Engineer: The target is a bacterial PIN domain-containing protein.

Target sequence: MRIMIDTNILVSVILFPNARMDEVMKLIIEKHKLVLSSFVINELVEVVNRKFKNKEEAVDRFLSKFPYEMVYTPTKTVPDLFKIRDKKDYPILYTAIIEDVDVFITGDKDFADVDIEKPEILTPAQFLAKYR

Starting minibinder sequence: GLNMKVEITKLDKNTVKVDLSKEDAKKLKPARRMTINGTPVHIIRTKSGKLVIFKESKDPTETLTEEEVKEILELLQ

Modelled complex:
Amino acid sequence: MRIMIDTNILVSVILFPNARMDEVMKLIIEKHKLVLSSFVINELVEVVNRKFKNKEEAVDRFLSKFPYEMVYTPTKTVPDLFKIRDKKDYPILYTAIIEDVDVFITGDKDFADVDIEKPEILTPAQFLAKYR
Amino acid sequence: GLNMKVEITKLDKNTVKVDLSKEDAKKLKPARRMTINGTPVHIIRTKSGKLVIFKESKDPTETLTEEEVKEILELLQ
Repeated sequence: MRIMIDTNILVSVILFPNARMDEVMKLIIEKHKLVLSSFVINELVEVVNRKFKNKEEAVDRFLSKFPYEMVYTPTKTVPDLFKIRDKKDYPILYTAIIEDVDVFITGDKDFADVDIEKPEILTPAQFLAKYR
Repeated sequence: GLNMKVEITKLDKNTVKVDLSKEDAKKLKPARRMTINGTPVHIIRTKSGKLVIFKESKDPTETLTEEEVKEILELLQ
């Protein structure tokens, strides 16, 4: 499966690793394919530069060594394909749809209420419960 | 021809919503993408079984016609 993760999951994986996130990433690398959007990568770099000084090296190391497919978030989207509470999140899920992503892993409840079958929108715990 | 009753609602020039019964929605092939006349078309299924179909085009004048939508549905049935 092609599996996309959001910015907050990436921050957790890179800067605040724990047993659950390690298991998620191990499952992705062993049996699936990580997909990262240009929007998420840019947001990760911006957040780390602003909030986590002296952690840029850890981000650079992850992005250079961890296998992933990069996809590009378009500057122009087709509006209103789905309803989402925070409009800033629309391009993220829109990209997952147009790039035929199978699973979107997020802890953000704004994605949980979106009325679409694919990608499956799962928390890290839900992903492990279903695909372990 | 199309062997199910559908209601097509235009959401934008490139985007339609297709309302059909849950039973008929289950009969459709689960395709998420296809190409119609050289243009990519995406098919989003809601959890209720409705479809949102949109044409991925950089041409602002390109539309998704009711005839194209019926053609897509026939290919999926």

Analyst: The structures and binding effects are all computed rather than measured, so they may be mistaken.

Engineer: Is I to L at position 44 likely to make the binder stickier toward the target?

Analyst: Yes, likely stickier, and the mutation is kept. On the binder's fourth strand, leucine rests against the same hydrophobic target residues as isoleucine: L81, I97 and I116. Its branch lies farther from the backbone, which may fit this patch better. Elsewhere, the salt bridge to target D100 passes from binder R32 to R33.

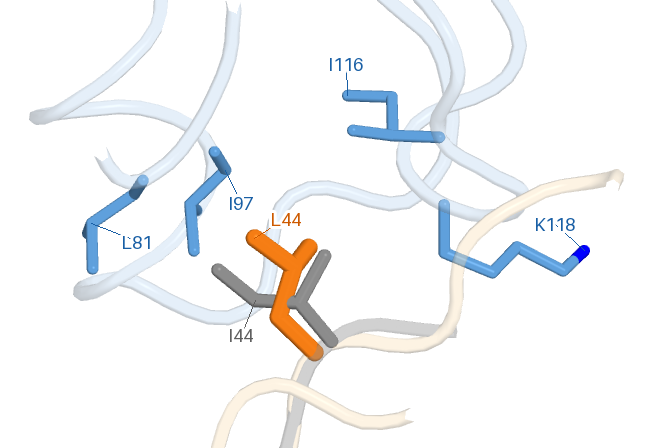
I to L at binder position 44, with the old side chain in gray, the new one in orange, and target L81, I97, I116 and K118 in blue. Dashes in these pictures mark polar contacts in a single prediction; the description keeps to bonds found in a majority of the models.

Engineer: Would you expect H to F at position 42 to help this L44 design engage the target?

Analyst: No, it should hinder engagement severely, so H42 stays. This fourth-strand histidine lies against target I98, while the phenylalanine design has no reliably predicted binding position. A flat ring alone is apparently insufficient, and histidine's size or polarity may matter.

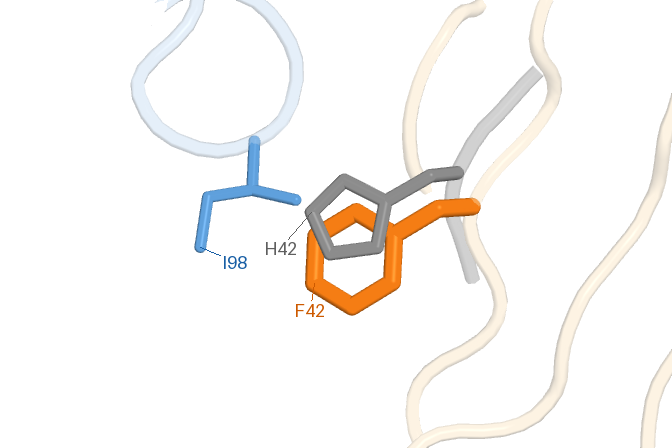
H to F at binder position 42, beside target I98.

Engineer: With F to P at position 54, does the binder hold more tightly or more loosely than the best design so far?

Analyst: Far more loosely, by prediction. Binder F54, on the fifth strand, covers target V78, L81 and I98. With proline, no convincing complex emerges. Proline offers much less hydrophobic surface and lacks the backbone NH used in strand pairing, so both contact and fold could suffer.

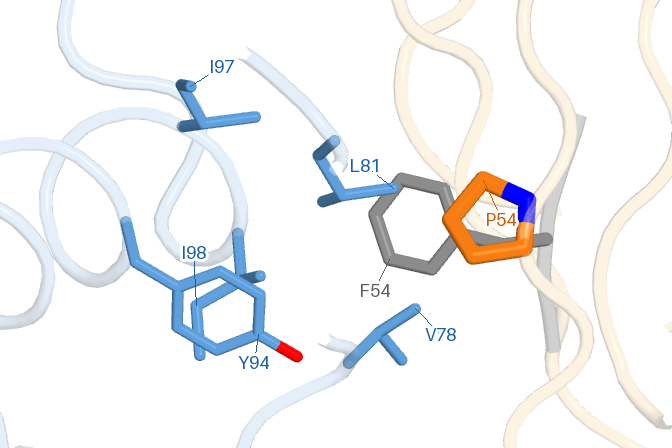
F to P at binder position 54, with target V78, L81, Y94, I97 and I98.

Engineer: Rate S to H at position 48 for its effect on binding.

Analyst: Neutral, most likely, so S48 remains. The binder's loop serine only grazes target D115, whereas histidine forms a hydrogen bond with it. That bond may simply replace ones both groups would make with water, for little net gain.

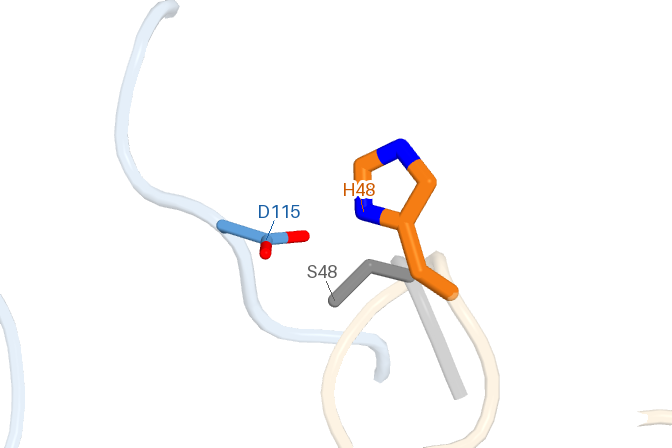
S to H at binder position 48, beside target D115.

Engineer: What happens to binding when the binder carries H to V at position 42?

Analyst: It probably deteriorates sharply. Histidine's contact with target I98 gives way to a design that cannot be placed with confidence. Valine generally suits strands and hydrophobic neighbours, yet it fares as poorly as phenylalanine. Something particular to histidine seems to count, though its contact does not reveal what.

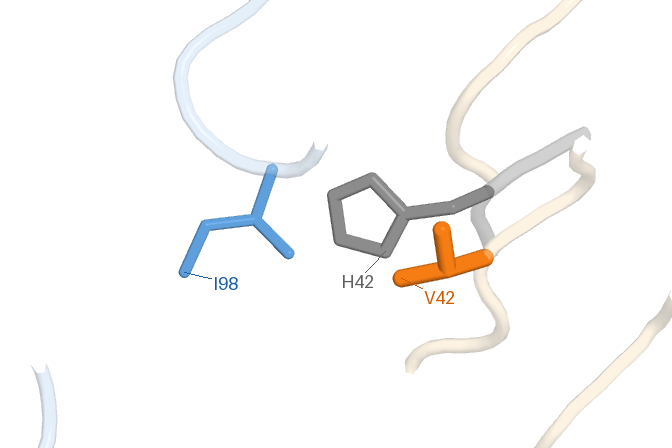
H to V at binder position 42, beside target I98.

Engineer: Classify the effect of R to F at position 32 on affinity: enhancing, neutral, or detrimental?

Analyst: Strongly detrimental, as modelled. From a binder loop, R32 lies against target D100 and K118, donates a hydrogen bond to the V101 backbone and forms a salt bridge with D102. Phenylalanine's side chain can supply neither polar interaction, which may be why this design finds no dependable placement.

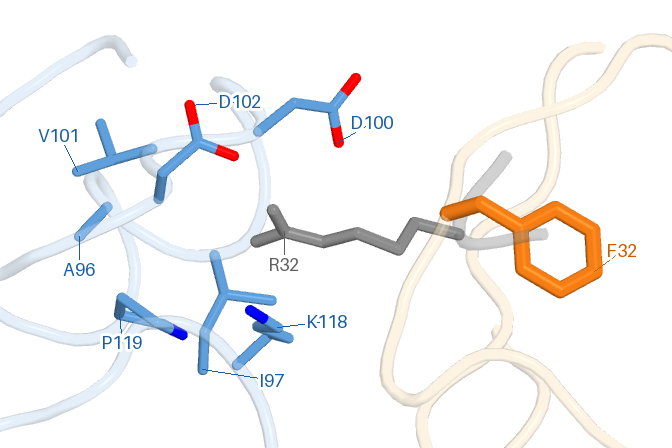
R to F at binder position 32, overlaid on the earlier design's pose, near target D100, V101, D102 and K118.

Engineer: Is K to P at position 47 likely to make the binder stickier?

Analyst: No, likely much less sticky. Binder K47, in the loop after the fourth strand, touches target D115 and I116 and uses its backbone to hydrogen bond with D115. How the proline design would sit is uncertain. Proline removes the backbone NH and restricts the loop's shape, either of which could disrupt that bond.

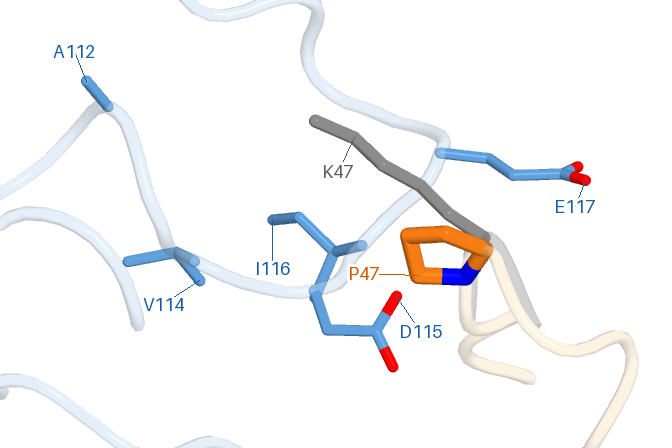
K to P at binder position 47, overlaid on the earlier design's pose, near target D115, I116 and E117.

Engineer: Would you expect P to E at position 40, together with K to P at position 47, to help engagement?

Analyst: No, the pair should hinder it greatly. Binder P40, on the fourth strand, has no consistent target contact, while K47 meets target D115 and I116. Again no trustworthy complex appears. Proline at 47 is enough for a large predicted loss, and glutamate at 40 does not rescue it.

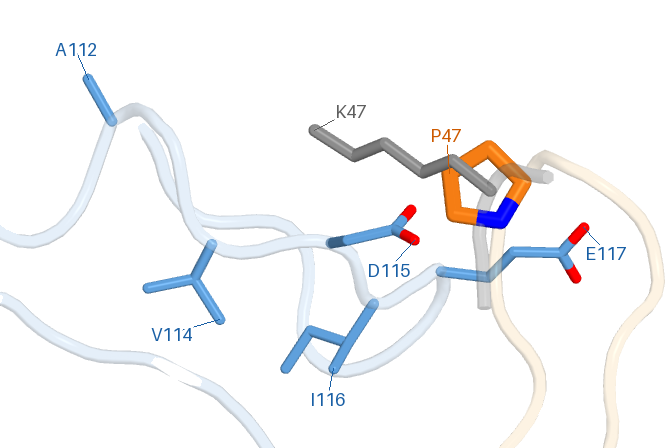
K to P at binder position 47 in the paired design, overlaid on the earlier pose, near target D115, I116 and E117.

Engineer: Does F to Q at position 54 give tighter or looser binding than the best design so far?

Analyst: Much looser binding is expected. Phenylalanine's contacts with target V78, L81 and I98 give way to an unresolved binding position. Glutamine fits a strand far more readily than proline, so the two losses together suggest a need for the large hydrophobic side chain itself.

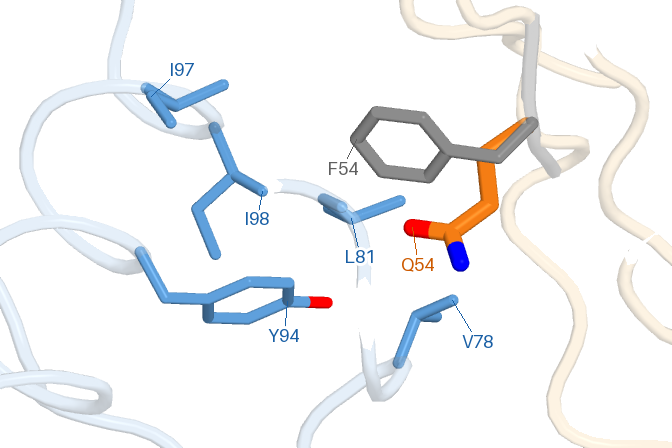
F to Q at binder position 54, overlaid on the earlier design's pose, near target V78, L81 and I98.

Engineer: How do you rate E to M at position 56?

Analyst: Harmful to binding, most likely. The binder's loop glutamate only brushes target I98, while methionine settles against it. That looks like a sensible hydrophobic pairing, so the contacts do not explain the loss. E56 stays.

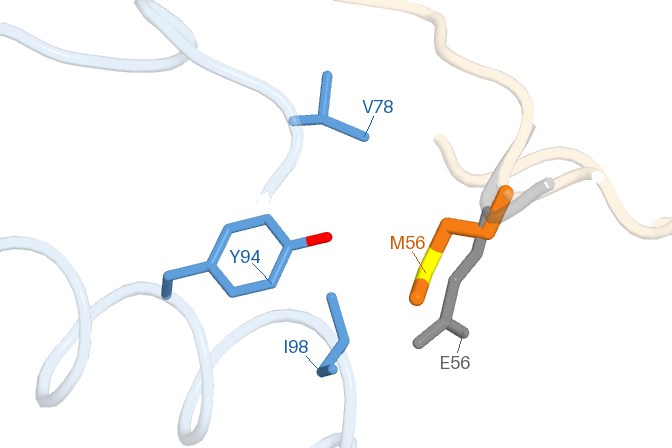
E to M at binder position 56, with target V78, Y94 and I98.

Engineer: What happens with N to F at position 14 plus K to E at position 47?

Analyst: Binding probably falls a long way. Binder N14, in a loop, hardly reaches target V78, and K47 sits against target D115 and I116. The new design has no clear docking position. Glutamate might be repelled by target D115 and E117, but the effects of the two mutations cannot be separated.

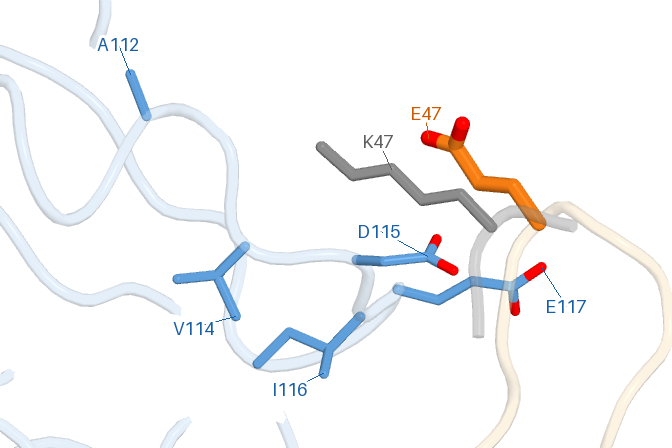
K to E at binder position 47, overlaid on the earlier design's pose, near target D115, I116 and E117.

Engineer: Classify T to H at position 46 combined with K to Y at position 47.

Analyst: Highly detrimental to predicted affinity. Binder T46, at the end of the fourth strand, contacts target D115, as does its neighbour K47. With both replaced, the complex is too uncertain to interpret. Adjacent rings might crowd this spot, or the lysine's charge might be missed, and neither mutation can take the blame alone.

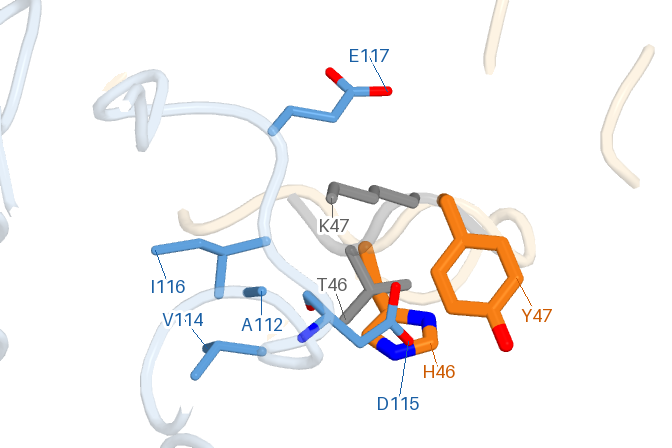
T to H at binder position 46 and K to Y at 47, overlaid on the earlier design's pose, near target D115, I116 and E117.

Engineer: Is T to R at position 46 likely to make the binder stickier?

Analyst: Yes, likely stickier, and R46 joins L44 in the best design so far. Arginine leans on target D115 as threonine does, while binder K47 stops packing against that residue. Extra positive charge near an acidic stretch may help, although no salt bridge from R46 is predicted.

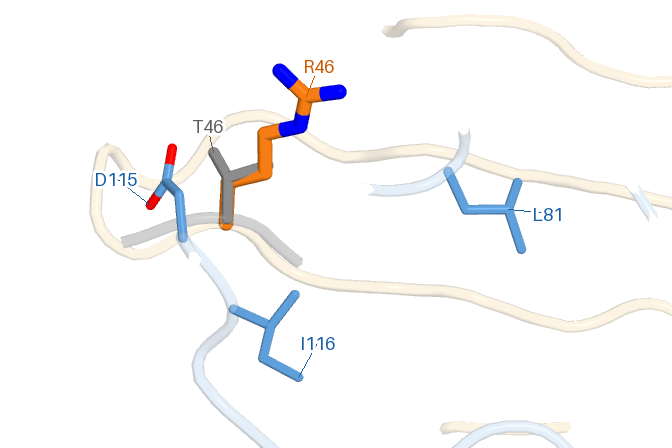
T to R at binder position 46, with target L81, D115 and I116.

Engineer: Would you expect R to D at position 32 to help this design engage the target?

Analyst: No, it should hinder engagement badly. Arginine's salt bridge with target D102 disappears, along with its hydrogen bonds to the backbones of D100 and V101. Aspartate pairs with target K118, and binder K47 gains a hydrogen bond to the target's V114 backbone. However, the new negative charge sits close to target D100, and that repulsion and the lost bonds plausibly outweigh the gains.

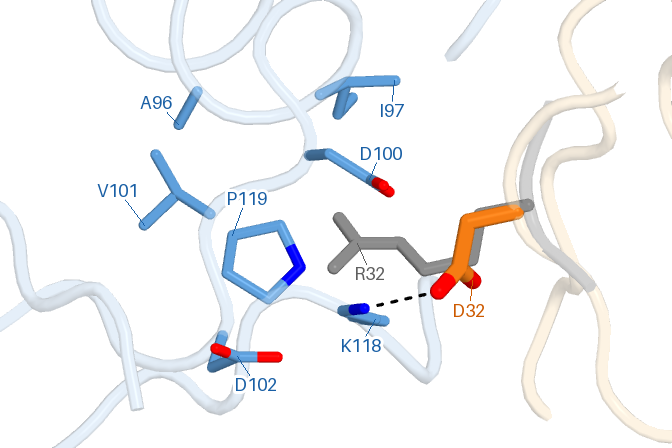
R to D at binder position 32, with target D100, V101, D102 and K118.

Engineer: Does the design with R to F at position 33 bind more tightly or more loosely than the best design so far?

Analyst: Far more loosely, according to the prediction. Binder R33, on the third strand, hydrogen bonds to the backbone of target I98 and forms a salt bridge with D100. Phenylalanine makes no lasting target contact. Binder R32 trades its bond to the D100 backbone for a salt bridge with that residue, which apparently cannot compensate.

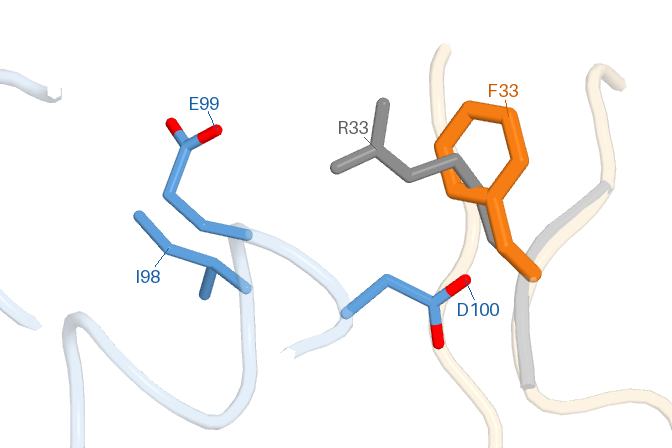
R to F at binder position 33, with target I98, E99 and D100.

Engineer: Rate R to Y at position 46 together with T to S at position 65.

Analyst: Very beneficial, most likely, and both are carried forward. Where arginine contacts only target D115, tyrosine also lies against L81 and I116 and hydrogen bonds to the L81 backbone. Binder K47 regains its packing with target D115, and their hydrogen bond now runs backbone to backbone. Binder position 65, in a loop, has no persistent target contact before or after. Tyrosine, with its broad ring and polar tip, is therefore the likelier cause, but no design isolates it.

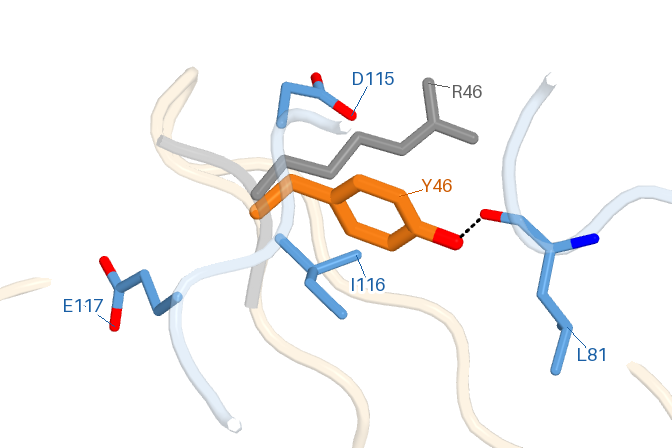
R to Y at binder position 46, with target L81, D115, I116 and E117.

Engineer: What happens to binding when that design carries R to Y at position 45?

Analyst: It probably deteriorates, so R45 stays. Either residue on the binder's fourth strand rests against target E117 and shares a backbone-to-backbone hydrogen bond with it, and binder K47 now touches E117 too. No lost contact explains the decline, though positive charge near that glutamate may be useful.

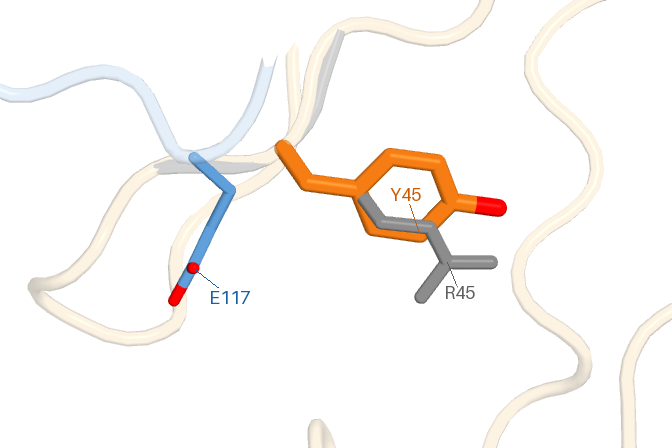
R to Y at binder position 45, beside target E117.

Engineer: Is L to Q at position 44 enhancing, neutral, or detrimental for affinity?

Analyst: It is predicted to be severely detrimental. Leucine nestles among target L81, I97 and I116, whereas the glutamine design yields no credible bound arrangement. Burying a polar amide among those side chains is probably costly, consistent with both isoleucine and leucine being accommodated there.

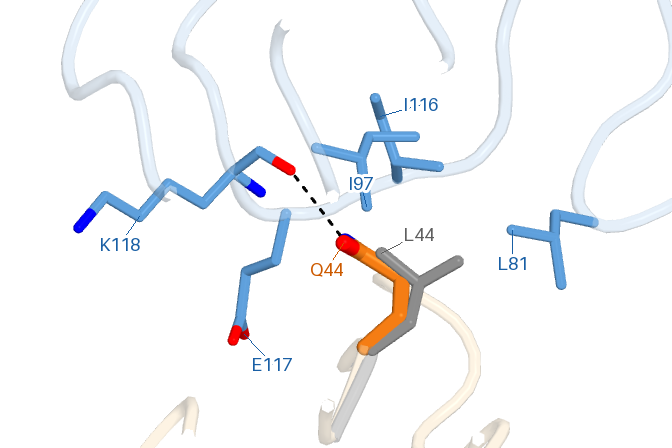
L to Q at binder position 44, with target L81, I97 and I116.

Engineer: Is R to G at position 32 likely to make the binder stickier?

Analyst: No, likely less sticky. Glycine only skims target D100, giving up arginine's bonds to D100, V101 and D102 and its contact with K118. Binder R33 also loses its salt bridge to target D100, while binder F54 gains contact with target Y94. The predicted loss is milder than with phenylalanine or aspartate, perhaps because glycine adds no awkward bulk or repelling charge, though those comparisons start from earlier designs.

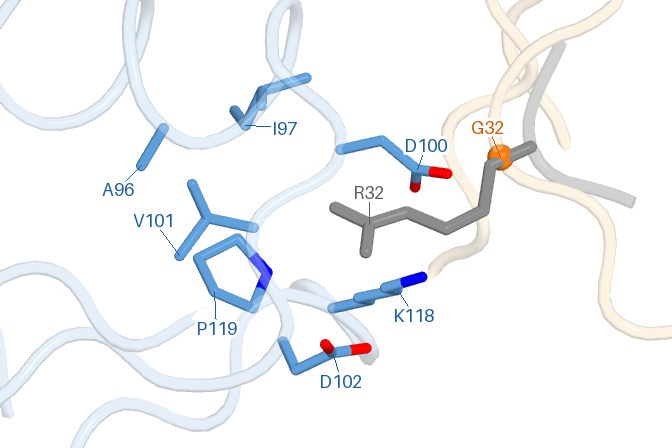
R to G at binder position 32, with target D100, V101, D102 and K118.

Engineer: Which design is best overall?

Analyst: The one combining I to L at position 44, T to Y at position 46 and T to S at position 65. It is predicted to bind far better than the starting design, and its interface is modelled with confidence.

Final sequence: GLNMKVEITKLDKNTVKVDLSKEDAKKLKPARRMTINGTPVHILRYKSGKLVIFKESKDPTETLSEEEVKEILELLQ

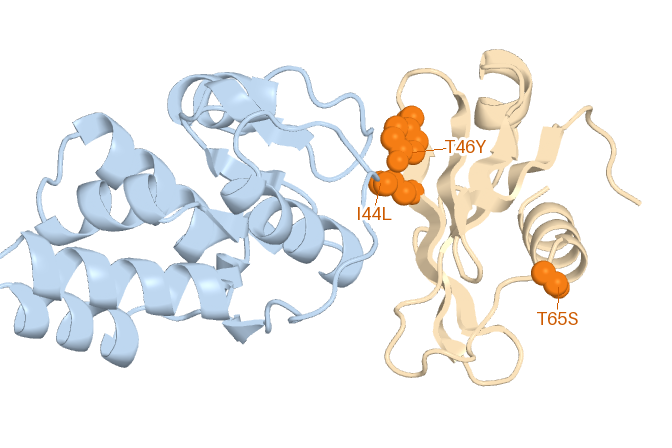
The whole final complex, with the target in pale blue, the binder in pale orange and the side chains that differ from the start as orange spheres.

Engineer: What does this target want from a binder?

Analyst: The predictions favor a hydrophobic centre flanked by polar anchors. In the centre, binder L44 meets target L81, I97 and I116, and binder F54 covers target V78, L81 and I98. Beside them, binder position 42 prefers histidine to phenylalanine or valine against target I98.

On one flank, they favor arginines at binder positions 32 and 33, which pair with target D102 and D100 and hydrogen bond to the nearby backbone. On the other, binder R45 and K47 make backbone bonds to target E117 and D115, and their positive charges may suit that acidic loop. Between those two, tyrosine at binder position 46 spans target L81, D115 and I116, although its benefit is seen only alongside binder S65.

The predictions argue against glutamine at binder positions 44 and 54, proline at 47 and 54, and giving up the arginines at 32, 33 and 45. They also caution against assuming that an added contact helps: histidine at 48 and methionine at 56 each gain one without improving expected binding.